# Recognizing the strands of a bacterial YlxP-like protein

A glycine, the one amino acid without a side chain, lies among the valines, isoleucines and serines on the β-strands of a bacterial YlxP-like protein. Acidic residues share this surface, which is the target of an 89-residue minibinder. All structures here are predictions, and every effect on binding is judged from their computed interface scores rather than measured.

Target sequence: MIVSAEIDGMIHGAQSLKEKRAVLRRVQSRIQNEFNVSVSEIDHQNLWQRTKIGVVTISYDYKKAEQTIQKVLHFIDSFPGFERMDTFLERL

Starting binder: DNSYPFLFNNGGRSFWVNVEVSDGVLSAEVSIPSSPAIEFEFRLSEEMKQEIVDAAKEVMEDEELSEEEKEVILKVLQVLYLLIKALKR

The binder presents two helices to the target. Helix 1 contributes Lys49, Val53, Ala56 and Met60, while helix 2 contributes Gln78, Tyr81, Leu82, Lys85 and Ala86, followed by the terminal Arg89. Each variant is made from and compared with the baseline, the best design so far.

## 1. Q78E

The Q78E variant is favored by the calculation and becomes the baseline. In helix 2, Gln78 lies against target Val56, Thr57 and Ile58, and hydrogen-bonds to Ser38 and the backbone of Ile58. Glutamate, nearly identical in shape, keeps these contacts and adds a bond to the Ser38 backbone.

Elsewhere, binder Met60 gains contact with target Ser59, and binder Lys75 bonds to the backbone of target Val37. The advantage may come from these adjustments more than from the charge itself.

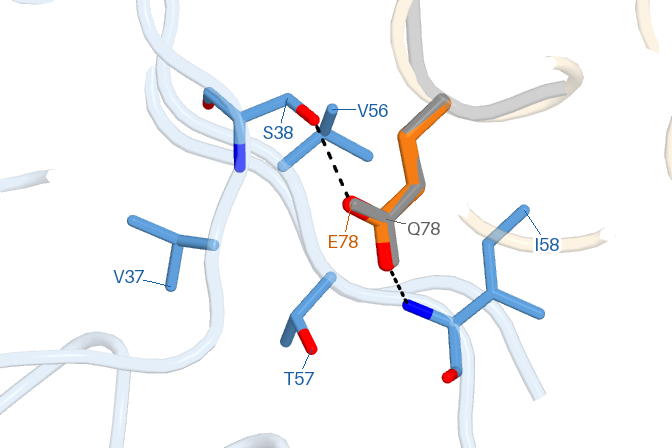
Q78E beside target Ser38, Val56, Thr57 and Ile58, with the old side chain in gray, the new one in orange and target residues in blue. Only one of the repeated predictions is pictured each time, with dashes for its possible hydrogen bonds; the text goes by what most predictions agree on, which may be fewer bonds.

## 2. K75R

K75R leaves predicted binding about the same, and the baseline stands. From helix 2, Lys75 hydrogen-bonds to target Asn36 and the Val37 backbone. Arginine preserves both interactions and also reaches target Ser38, while binder Met60 loses contact with target Ser59. Either long, positively charged donor seems to suit this polar patch.

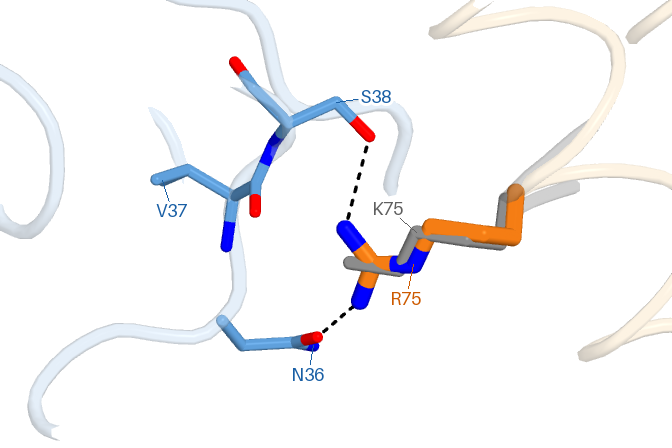
K75R with target Asn36, Val37 and Ser38.

## 3. V53Y, Y81H and K85H

Combining V53Y, Y81H and K85H gives a variant expected to be a much weaker binder, and it is set aside. In the baseline, Val53 touches target Ile2 and Leu92. Binder Tyr81 rests on target Ser4, Val56 and Leu92 and hydrogen-bonds to Ser4 and Glu90, while binder Lys85 forms salt bridges with target Glu6 and Glu90.

The variant cannot be placed reliably on the target. Tyrosine may crowd position 53, and the shorter, mostly neutral histidines may fail to reach their partners, but no single edit can be blamed.

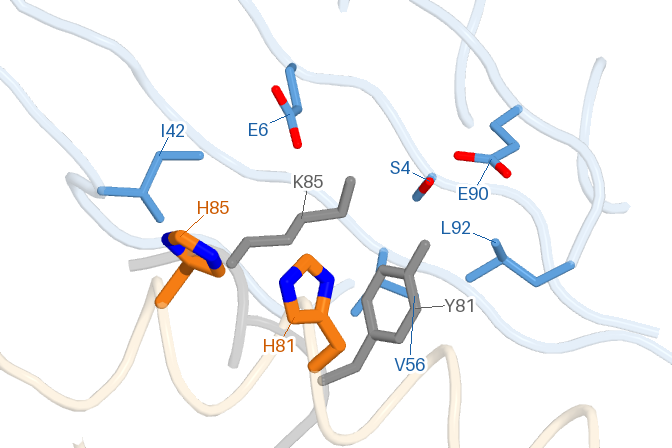
Y81H and K85H with target Ser4, Glu6, Ile42, Val56, Glu90 and Leu92.

## 4. K49L

With K49L, the design is predicted to bind more weakly, so lysine stays. Lys49 extends from helix 1 to form a salt bridge with target Glu90 and lean on Leu92. Leucine makes no lasting contact, and a new one between binder Met60 and target Ile58 does not compensate. Reach and positive charge probably both matter beside this acidic residue.

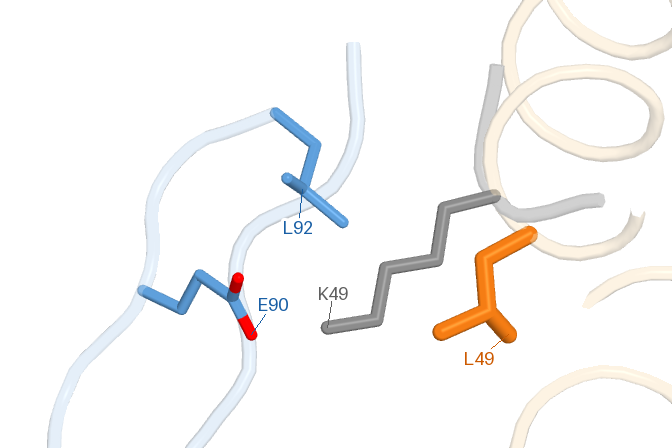
K49L with target Glu90 and Leu92.

## 5. A56E, M60A and L74D

The calculation strongly disfavors A56E, M60A and L74D together, and none is kept. Binder Ala56 sits against target Ile58, which Leu74 of helix 2 only grazes. Binder Met60 contacts target Ser59 and Tyr60, with a backbone hydrogen bond to the latter.

No dependable complex emerges for the variant. Placing two carboxylates near an isoleucine plausibly costs them hydration without offering a charged partner, although the shortening of Met60 cannot be separated from that effect.

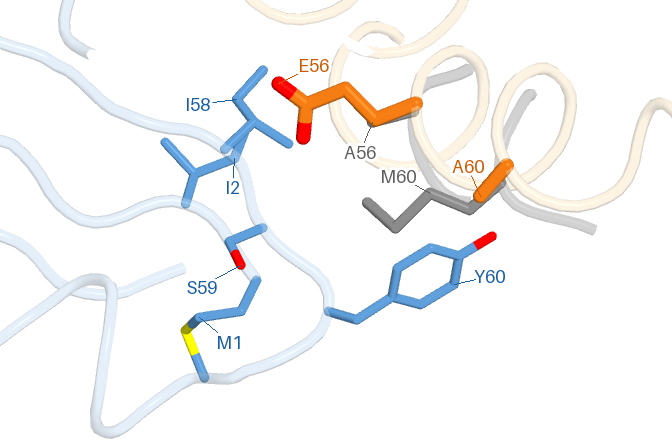
A56E and M60A, with the variant laid onto the baseline's pose, near target Met1, Ile2, Ile58, Ser59 and Tyr60.

## 6. K75N

The K75N variant is far inferior by the score and is dropped. Binder Lys75 reaches target Asn36 and the Val37 backbone, whereas asparagine leaves the whole binding arrangement uncertain. Because arginine is tolerated here, length or positive charge is the likely requirement. Asparagine can form hydrogen bonds but has neither property.

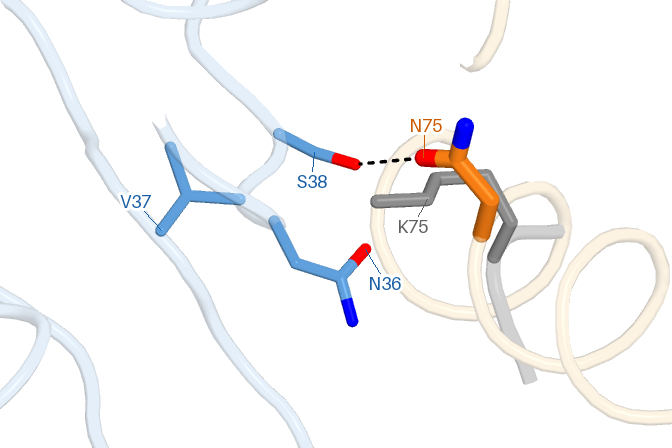
K75N with target Asn36, Val37 and Ser38.

## 7. A86Y

A86Y scores about level with the baseline and is not adopted. Near the end of helix 2, Ala86 touches target Ile42. Tyrosine keeps that contact and extends to target Gln45, while binder Arg89 gains a salt bridge to target Asp43. This edge of the site apparently has room for a ring, but filling it brings no clear benefit.

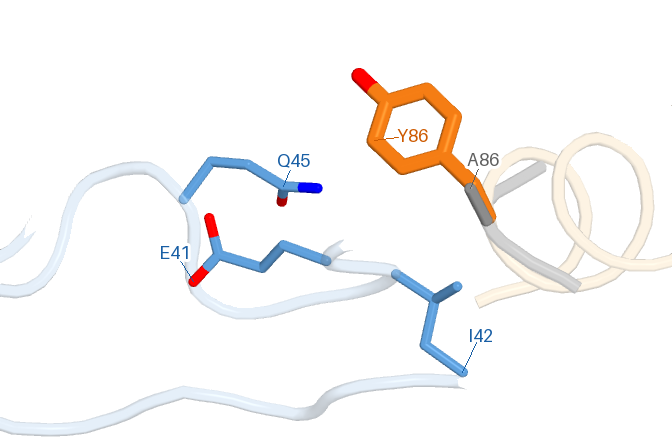
A86Y with target Glu41, Ile42 and Gln45.

## 8. L82A

Much weaker binding is predicted for L82A, and leucine is retained. Leu82 of helix 2 nestles among target Ser38, Val39, Ser40, Gly54 and Val56. Lacking a side chain, Gly54 presumably leaves a hollow that leucine fills. The alanine variant has no trustworthy position on the target, consistent with a methyl group being too small to anchor the helix there.

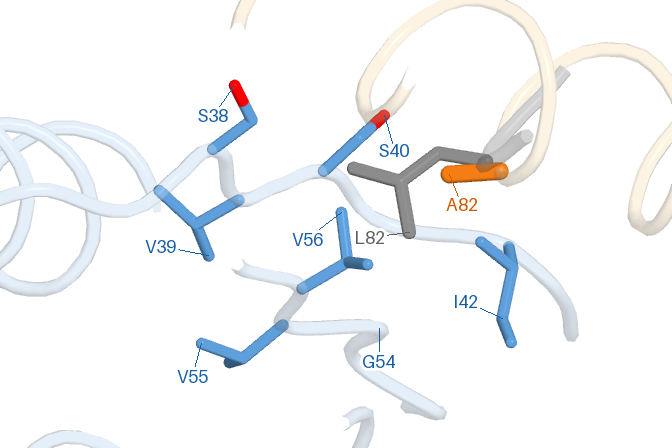
L82A, with the variant laid onto the baseline's pose, among target Ser38, Val39, Ser40, Gly54 and Val56.

## 9. M48F, K85M and R89Q

The variant bearing M48F, K85M and R89Q is predicted to bind much more tightly, and all three edits enter the baseline. Position 48 in helix 1 has no persistent target contact as either residue. Binder Met85 lies against target Glu6 and Ile42 as lysine did, but gives up the salt bridges to Glu6 and Glu90. Binder Gln89 settles against target Asp43, which arginine only brushed.

The hydrogen bonds from binder Lys75 to target Val37 and from binder Tyr81 to target Glu90 also disappear, so the contacts do not readily explain the gain. Methionine may be cheaper to bury than lysine, or phenylalanine may steady the binder's fold, but the credit belongs to the combination.

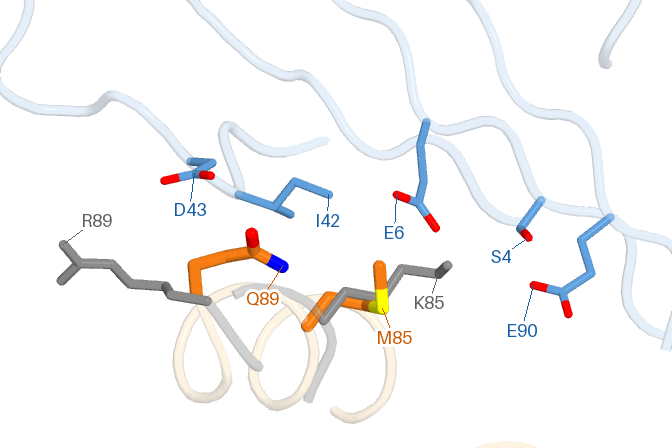
K85M and R89Q with target Glu6, Ile42, Asp43 and Glu90.

## 10. V53S, M60S and E67L

Together, V53S, M60S and E67L are neither favored nor disfavored, leaving the baseline unchanged. Binder Ser53 trades valine's contacts with target Ile2 and Leu92 for a hydrogen bond to the Leu92 backbone. Binder Ser60 loses hold of target Ser59 and Tyr60, and Leu67 in helix 2 lacks glutamate's faint contact with that tyrosine. Meanwhile, binder Tyr81 picks up target Ile2. The lost packing seems either dispensable or offset by the new interactions.

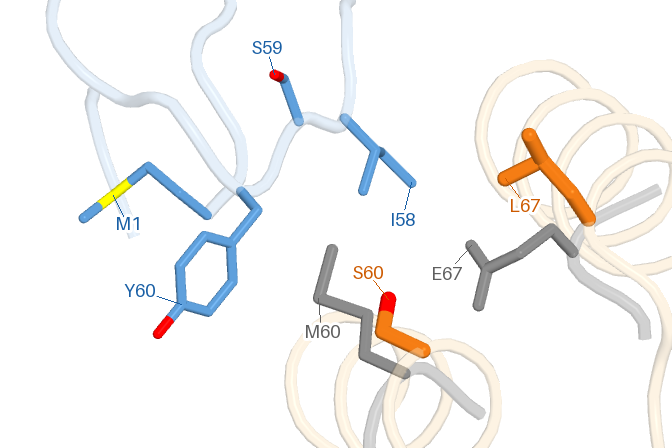
M60S and E67L with target Met1, Ile58, Ser59 and Tyr60.

## 11. E78Q

Restoring glutamine through E78Q makes little difference to the score, so Glu78 remains. Both side chains cover target Val56, Thr57 and Ile58 and bond to Ser38 and the Ile58 backbone, though glutamine loses packing against Ser38. In this baseline glutamate no longer bonds to the Ser38 backbone, which may explain why its earlier advantage is absent.

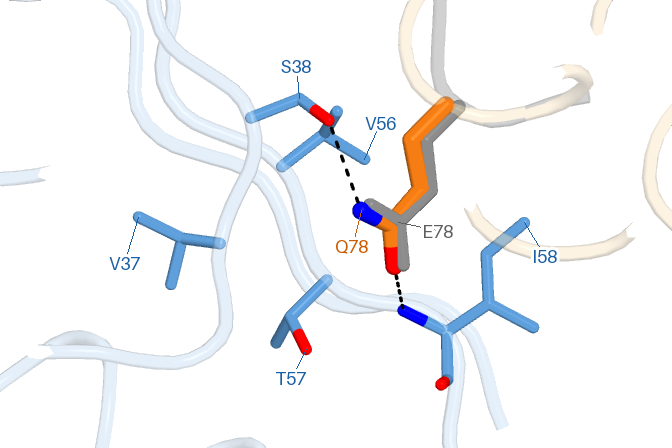
E78Q with target Ser38, Val56, Thr57 and Ile58.

## 12. V53A

The V53A variant is expected to bind about as well as the baseline and is not carried forward. Alanine still touches target Ile2 but no longer reaches Leu92, and binder Lys49 gains a salt bridge to target Glu6. Taken with the serine in variant 10, this suggests that position 53 does not need valine's full bulk.

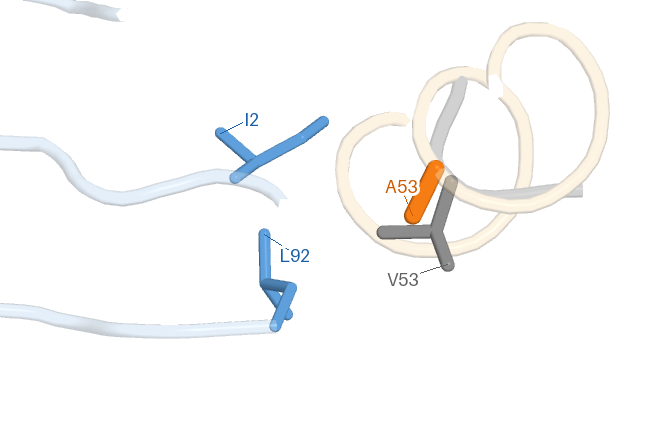
V53A with target Ile2 and Leu92.

## 13. L82F

L82F is strongly disfavored by the calculation and is discarded. Phenylalanine keeps leucine's contacts with target Ser38, Val39, Gly54 and Val56 and adds Ser40, Ile42 and Val55. Binder Ile52, Met60 and Lys75 also gain interactions, with target Ile2, Ile58 and Val37 respectively.

However, binder Tyr81 loses its hydrogen bond to target Ser4 and its packing against Ser4 and Leu92. The larger ring probably reseats helix 2 at this neighbor's expense. Touching more of the target need not mean fitting it better.

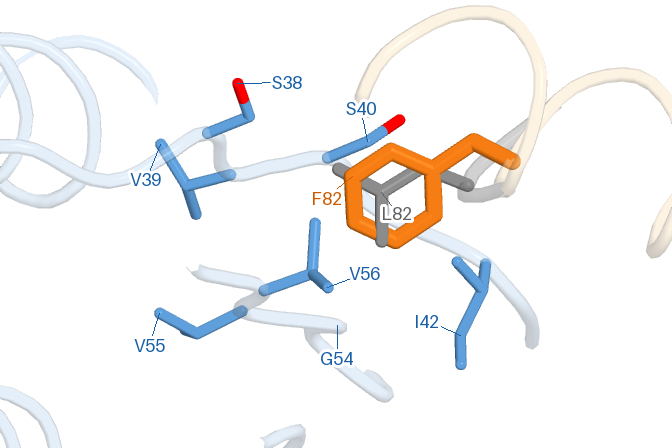
L82F among target Ser38, Val39, Ser40, Ile42, Gly54, Val55 and Val56.

## 14. P5R

The P5R variant is superior by the score and becomes the baseline. Position 5 lies in the binder's first strand, where neither proline nor arginine makes sustained contact with the target. The contacts therefore leave the result unexplained. An effect on the fold, or distant attraction to the target's acidic residues, is conceivable.

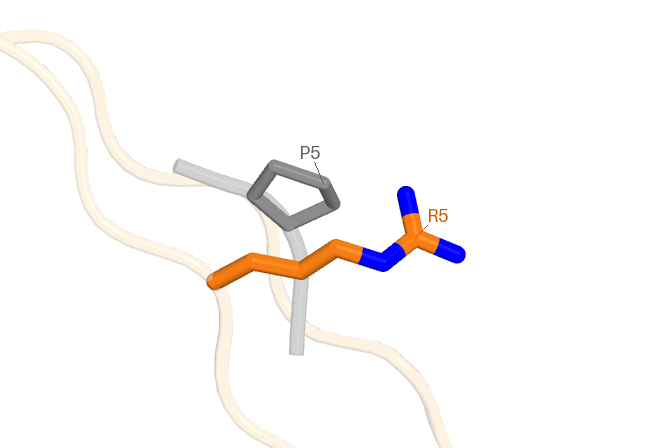
P5R, with no target residue close enough to be drawn.

## 15. E78Q

Applied to the baseline containing Arg5, E78Q leaves expected binding essentially unchanged, and glutamate is kept. Glutamine preserves the hydrogen bonds to target Ser38 and the Ile58 backbone, along with packing from Val56 to Ile58. Binder Lys75 loses its bond to target Asn36 without evident cost, suggesting that this bond alone does not account for lysine's value.

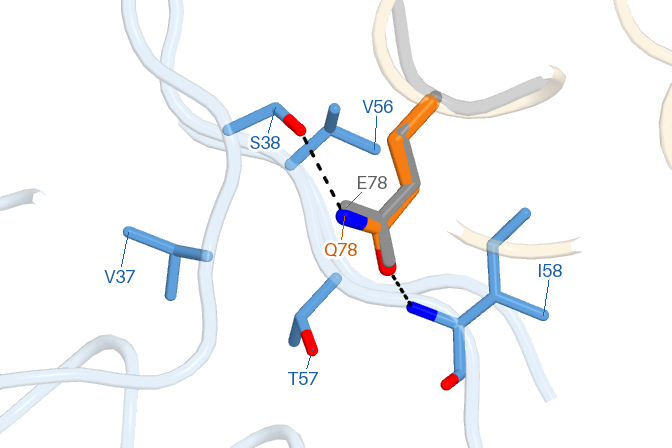
E78Q with target Val37, Ser38, Val56, Thr57 and Ile58.

## 16. L74F

The calculation rates L74F about equal to the baseline, which stays in place. Where Leu74 of helix 2 scarcely meets target Ile58, phenylalanine lies against both Ile58 and Tyr60, and binder Leu77 also reaches Ile58. As at position 86, an aromatic ring appears to fit without improving the predicted interface.

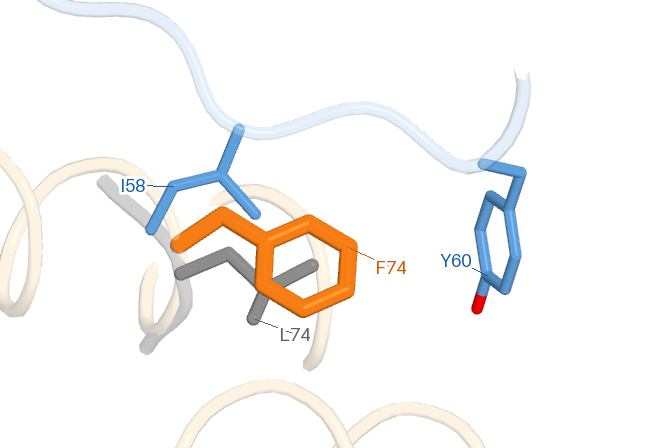
L74F with target Ile58 and Tyr60.

## The resulting design

The best design overall is variant 14, which carries P5R, M48F, Q78E, K85M and R89Q. It is predicted to bind much more tightly than the starting binder, and its interface is modelled with confidence.

Final binder: DNSYRFLFNNGGRSFWVNVEVSDGVLSAEVSIPSSPAIEFEFRLSEEFKQEIVDAAKEVMEDEELSEEEKEVILKVLEVLYLLIMALKQ

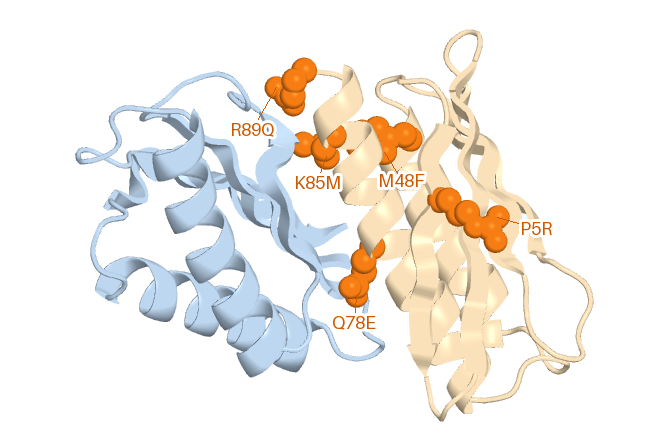
The whole final complex, with the target in pale blue, the binder in pale orange and side chains that differ from the start as orange spheres.

## What this target wants

The predictions favor a helix laid across the target's strands, with leucine at binder position 82 over target Gly54 and Val56. Alanine and phenylalanine are both strongly disfavored there. Alongside it, the favored designs keep Tyr81 against target Ser4, Val56 and Leu92, although this tyrosine is never varied alone. Position 78 takes glutamate or, in the later designs, glutamine to bond with target Ser38 and the Ile58 backbone.

Long, positive side chains are preferred on the flanks: lysine at 49 beside target Glu90, and lysine or arginine at 75 near target Asn36. Binder Phe48, Met85 and Gln89 are favored as a group, and Arg5 helps without steady contact. Positions 53 and 60 can tolerate smaller residues, while 74 and 86 accept rings without gain.

The predictions argue against resizing binder Leu82 or replacing the flanking lysines with shorter, neutral residues. More tentatively, because those edits come in combinations, they discourage acids at 56 and 74 and histidines at 81 and 85 alongside a bulky residue at 53.